Interviewer: The target is the archaeal large ribosomal subunit protein eL18.

Target sequence: MAKNNPNLVRLIEALKKASHENGAPIWRDIADGLEKPSSRWAEVNLGELERIVEEGETVVIPGKLLGGGNITKAVTVASYRCSGEAKRKLEGAGGRAITLLDLLGSNPTGTEVRVMR

Starting minibinder: GEDDEEDEEEFEELLLLAYVAPENGEEILRKFRDFFRRRPGKRRLRRRFRNNLRYIRRLFARAAARAARQ

Structure prediction before any mutation:
């Protein structure tokens, strides 16, 4: 059964098309993650990012970026949802919270992008 | 506030349309121009558009080339 949110359905379609057109399996992987019920989406807090990622890294989350914990590293994070607290803290550390399409448009082959779940 | 969130949602919808239906590239570009004409000073959204523009123009060109060969 298709999801009820038409913009989410279109996003999933766009990611699958991009995966095929760019030979980049990462976009299909993200699309498959978003096809799950939202209760099973990835939910990643800033504290987890701080422990795992390196300064200047780019991360994609097939789900939600949440504001728990602290972040001091300047990282770029693409997610489907981003809490206002997460955005403020990430930008405060010099990083960026962007959308999945912004990431796709700037890096269509998905090279050097870490997927976090 | 809420007007800013609606603008971001409408922008994202236009971007989605470009990725899903690039065969309509000229119409989609007109929609972006109309979107920004009504909303002066949206510097962050204009920057996002510019950052995406190279890729979506490539998609539009590929779609036009496919149509020309049919």
């Amino acid at each position: 059964m298709a999801k009820n949110n038409p913009n989410l359905v279109r996003l999933i379609e766009a990611l699958k098309k991009a995966s095929h057109e760019n030979g980049a399996p990462i976009w299909r992987d993200i699309a498959d993650g978003l096809e799950k019920p939202s209760s099973r989406w990835a939910e990643v807090n800033l504290g987890e990012l701080e422990r795992i990622v390196e300064e200047g890294e780019t991360v994609v989350i097939p789900g939600k970026l949440l504001g728990g914990g602290n972040i001091t590293k300047a990282v770029t994070v693409a997610s489907y949802r981003c809490s206002g607290e997460a955005k403020r803290k990430l930008e405060g550390a010099g990083g960026r919270a962007i959308t999945l399409l912004d990431l796709l448009g700037s890096n269509p082959t998905g090279t050097e992008v870490r997927v976090m779940r | 506030g809420e007007d800013d969130e609606e603008d971001e949602e409408e922008f994202e919808e236009l971007l989605l349309l470009a990725y899903v239906a690039p065969e309509n590239g000229e119409e989609i570009l007109r929609k972006f121009r109309d979107f920004f004409r009504r909303r002066p000073g949206k510097r962050r959204l204009r920057r996002r558009f510019r950052n995406n523009l190279r890729y979506i123009r490539r998609l539009f060109a590929r779609a036009a080339a496919r149509a020309a060969r049919q």

Designer: Every structure and binding effect here is computed, and none is measured.

Interviewer: What does V20L do in the binder's first helix?

Designer: It comes out ahead in the prediction. Valine rests against target E13 and A14, with a backbone hydrogen bond to K17. Leucine gives up that bond but also reaches target R10, probably covering more of that helix's nonpolar surface. This becomes the best design so far.

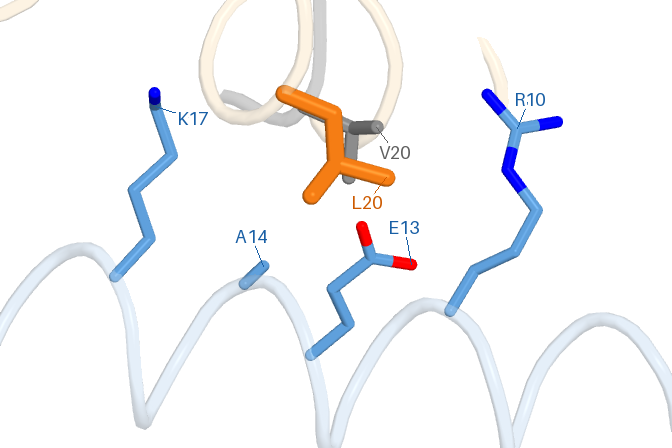
V20L beside target R10, E13, A14 and K17, with the old side chain gray, the new one orange and target residues blue. Throughout, dashed lines are the polar contacts of just the one model drawn; the text goes by what most predictions agree on, which may be fewer bonds.

Interviewer: And K42A, in a binder loop?

Designer: The prediction comes out about level. Neither lysine nor alanine makes lasting contact with the target, and the mutation is not kept.

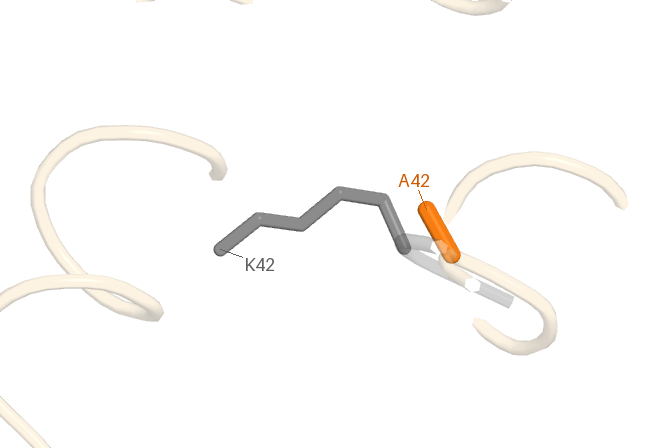
K42A, with no target residue near enough to draw.

Interviewer: What about L20N?

Designer: That mutant comes out far behind in the prediction. Asparagine hydrogen-bonds to the backbone of target R10 and A14, but no longer packs against R10. Polar bonds seem a poor substitute for leucine's hydrophobic bulk here, so L20 stays.

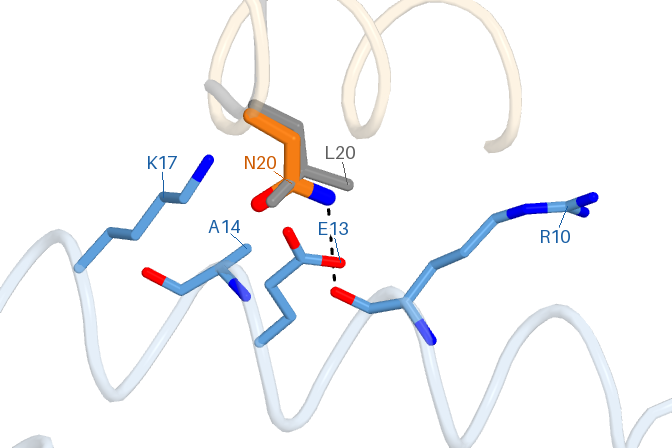
L20N with target R10, E13, A14 and K17.

Interviewer: How does R48Y fare, in the binder's third helix?

Designer: It falls behind in the prediction. Arginine forms a salt bridge with target D102, while uncharged tyrosine only leans against it. Binder E12 also stops packing on target T99. The lost charge pair is the likely cost, and R48 stays.

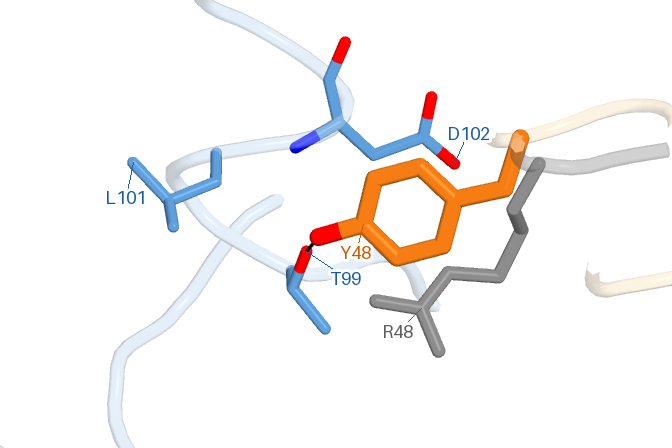
R48Y with target T99, L101 and D102.

Interviewer: Suppose E12K, P22L and R48F come together?

Designer: The prediction puts them far behind, with no reliable binding pose. Beforehand, binder E12 hydrogen-bonds to target T99, loop residue P22 grazes target K17, and R48 pairs with target D102. Phenylalanine cannot form that salt bridge, but the blame can't be divided. All three are dropped.

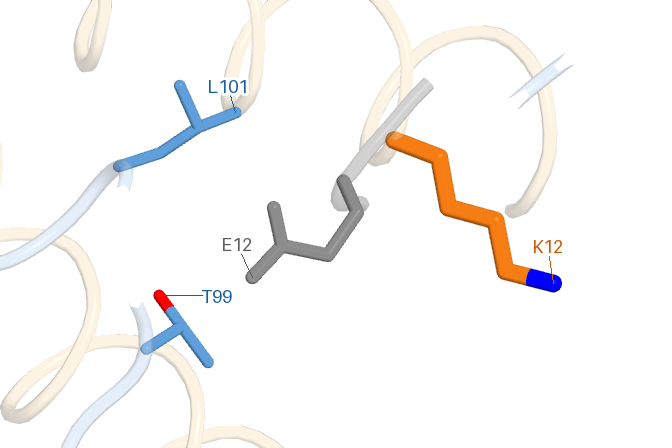
E12K, laid onto the earlier design's pose, near target T99 and L101.

Interviewer: What happens with K42A, N52M and A64R?

Designer: This mutant comes out ahead in the prediction and becomes the best design so far. In the third helix, asparagine's hydrogen bond to target D102 gives way to methionine lying against D102 and G105. Binder positions 42 and 64 have no stable contacts, and K42A alone changes little. Methionine's packing is therefore a plausible cause, though it isn't separated from A64R.

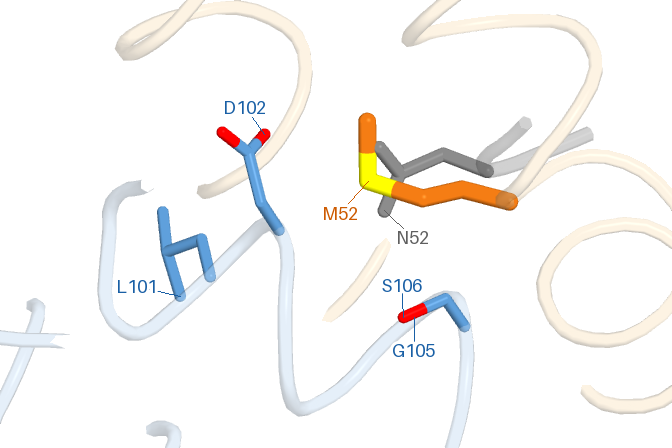
N52M with target L101, D102, G105 and S106.

Interviewer: And Y19F, M52I and R66H on top of that?

Designer: They come out roughly even in the prediction, and none is kept. In the first helix, phenylalanine still packs on target L101 and L104 but lacks tyrosine's hydrogen bonds to the backbone of L101 and G105. Isoleucine holds on to target G105 alone, and binder positions 62 and 66 both lose salt bridges to target E21. The contacts don't explain why so much loss matters so little.

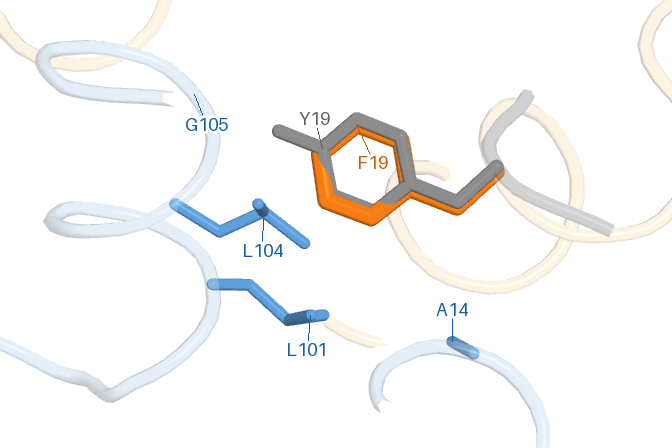
Y19F with target A14, L101, L104 and G105.

Interviewer: What do L16N, L20D and R48E do?

Designer: They land far behind in the prediction, without a dependable pose, and are discarded. Binder L16, in the first helix, normally packs against target N7, R10 and L101, with L20 a turn away. Making both polar probably spoils that hydrophobic face, while E48 would bring a negative charge toward target D102.

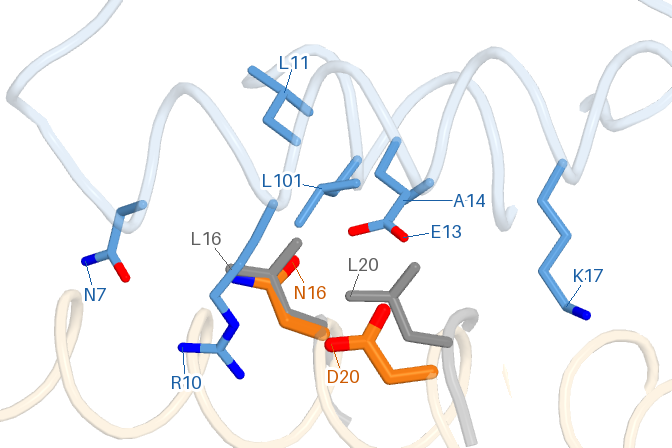
L16N and L20D, laid onto the earlier design's pose, near target N7, R10, A14 and L101.

Interviewer: How about E12Y, L16A and L20S?

Designer: Far behind in the prediction, again with no trustworthy pose, so none carries forward. Binder E12 only brushes target L101 at this stage. Shrinking both leucines is the likelier problem, since alanine and serine offer much less surface, though the tyrosine may contribute.

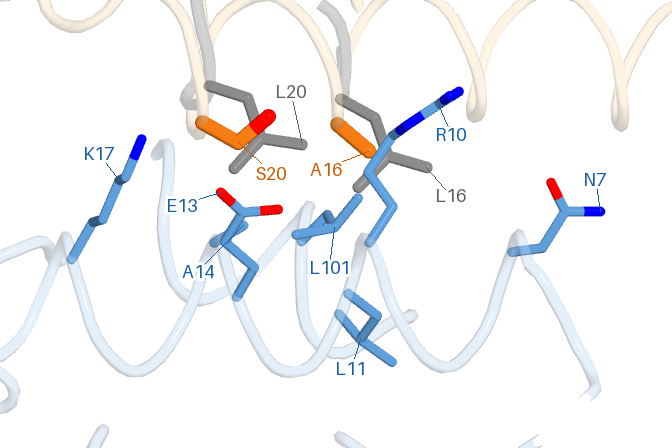
L20S and L16A with target N7, R10, A14 and L101.

Interviewer: And R48K, N51Y and R62T, all in the third helix?

Designer: The prediction places this mutant behind, and it is set aside. Lysine preserves the salt bridge to target D102, tyrosine just skims target G105, and threonine loses arginine's bridge to target E21. Binder E13 gains a bridge to target R10. The loss at E21 might matter, but an earlier mutant loses it and stays level, so the cause is uncertain.

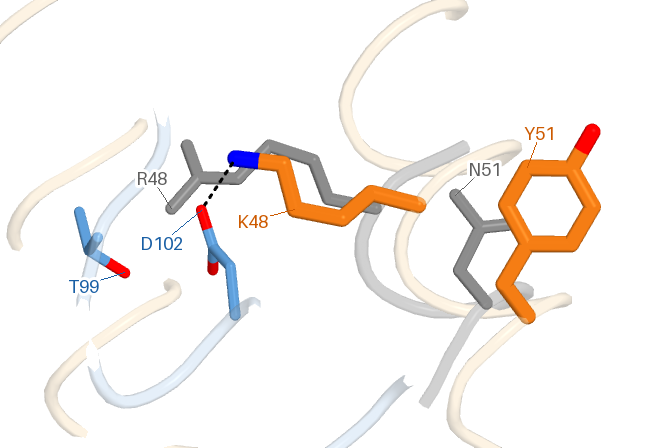
R48K and N51Y with target T99 and D102.

Interviewer: What does R48Y do now that M52 is present?

Designer: It again comes out behind in the prediction. Tyrosine lies against target I98 and D102, and binder E13 pairs with target R10, but neither appears to make up for the missing salt bridge to D102. Arginine remains.

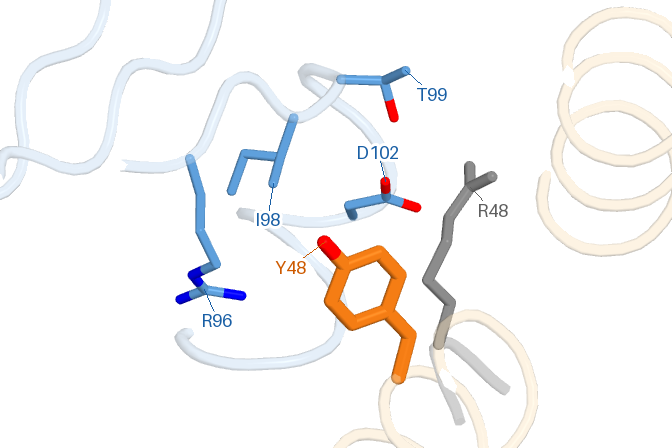
R48Y with target R96, I98, T99 and D102.

Interviewer: And M52K?

Designer: Lysine comes out far behind in the prediction. Where methionine packs on target D102 and G105, lysine hardly reaches D102 and forms no salt bridge. Binder Y55 also slips off target L104. This spot seems to suit nonpolar packing better than a charge, despite the nearby acid, and M52 stays.

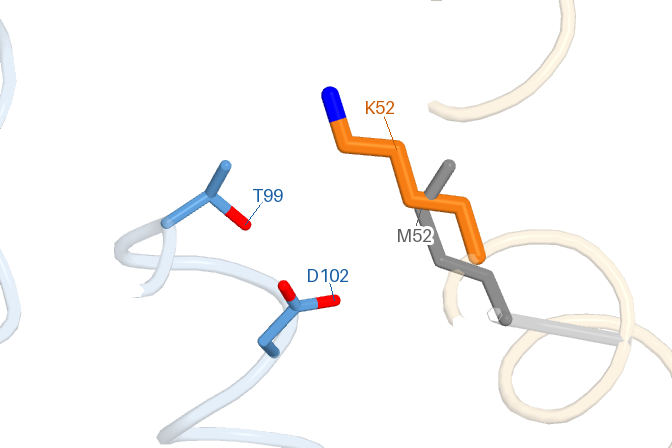
M52K, with the old binder laid onto the new pose, near target T99 and D102.

Interviewer: What about E13G and Y19I in the first helix, with A21H in the following loop?

Designer: Together they come out ahead in the prediction, giving a new best design so far. Isoleucine packs on target A14, leaving tyrosine's contacts around L101, L104 and G105. Glycine only grazes target N7, and histidine has no lasting contact. Elsewhere, binder M52 shifts from target D102 to L101, R48 adds a hydrogen bond to target T99, and E9 gains a backbone bond to target N7. The smaller residue at 19 may let the helices settle differently, but no mutation is isolated.

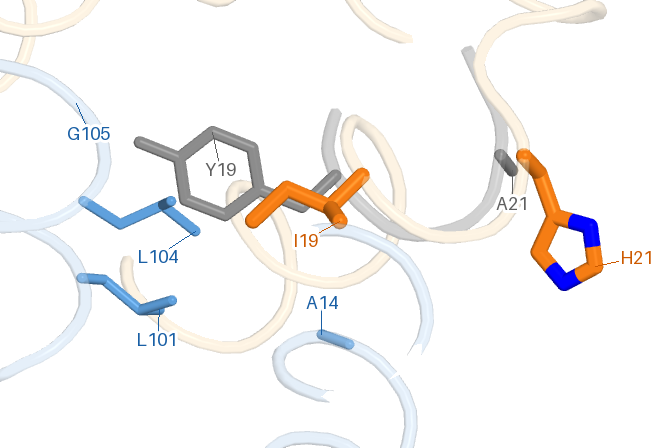
Y19I and A21H with target A14, L101, L104 and G105.

Interviewer: Then I19Y and L20V, with D34E in the second helix?

Designer: That combination drops far behind in the prediction and is not kept. Tyrosine returns to target L101 and L104, valine loses target R10, and binder position 34 stays off the interface. The contacts just gained by binder E9, R48 and M52 disappear. This fits a preference for I19 and L20 together, without showing each one's share.

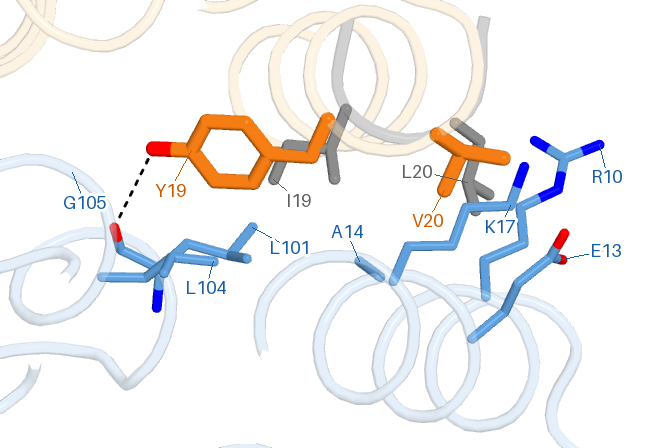
L20V and I19Y with target R10, E13, A14, K17, L101 and L104.

Interviewer: How do E9Q, L20D and R62K fare?

Designer: They come out behind in the prediction and are dropped. Aspartate loses leucine's packing on target R10, E13 and A14, leaving a backbone bond to K17. Glutamine, in the first helix, keeps the backbone bond to target N7 but loses P6. Lysine retains the salt bridge to target E21 without arginine's bond to its backbone. Given L20N's result, the missing leucine is my main suspect.

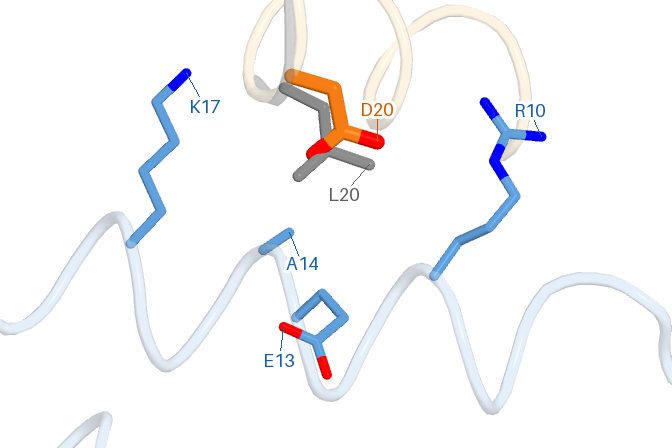
L20D with target R10, E13, A14 and K17.

Interviewer: And E8A in the first helix, with Y55T and R66F in the third?

Designer: In the prediction, this mutant comes out far behind. Tyrosine's ring spans target L104, G105 and P108, while threonine holds none of them. Phenylalanine loses the salt bridge to target E21, and alanine gives up a faint touch on target T99. Binder R48 also loses target T99, and M52 loses target L101, as E12 takes up both. The lost ring probably matters most, since an earlier mutant stays level without R66. None is kept.

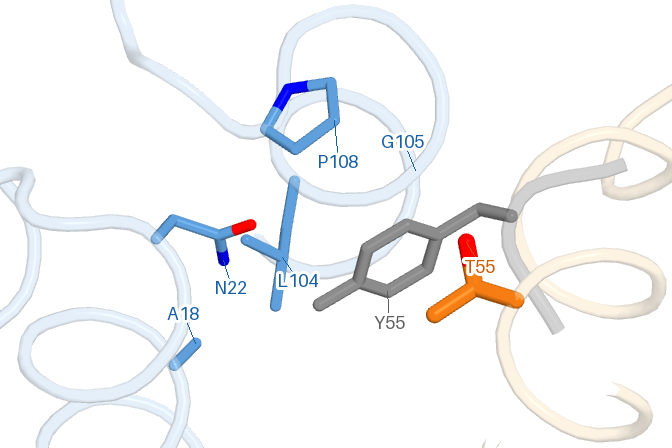
Y55T with target A18, N22, L104, G105 and P108.

Interviewer: Which design is best overall?

Designer: The one carrying E13G, Y19I, V20L, A21H, K42A, N52M and A64R. It comes out far ahead of the start in the prediction, with a confidently modelled interface.

Its sequence: GEDDEEDEEEFEGLLLLAILHPENGEEILRKFRDFFRRRPGARRLRRRFRNMLRYIRRLFARARARAARQ

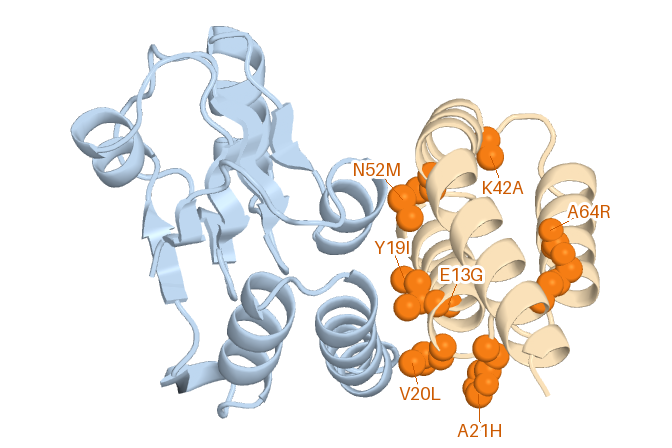
The whole final complex, with the target pale blue, the binder pale orange and side chains that differ from the start as orange spheres.

Interviewer: So what does this target want from a binder?

Designer: The predictions favor a hydrophobic face on the first helix: L15 and L16 against target L101, L16 and L20 along target R10, and I19 and L20 over target A14. Leucine at 20 has the most direct support. On the third helix, they favor a positive charge at 48 for target D102, a nonpolar residue such as methionine at 52 by target L101 and G105, and probably a large ring at 55 over target L104 to P108. Binder R62 and R66 pair with target E21 but look less essential. Avoid small or polar residues at binder positions 16 and 20, aromatic or acidic ones at 48, lysine at 52, and a short side chain at 55.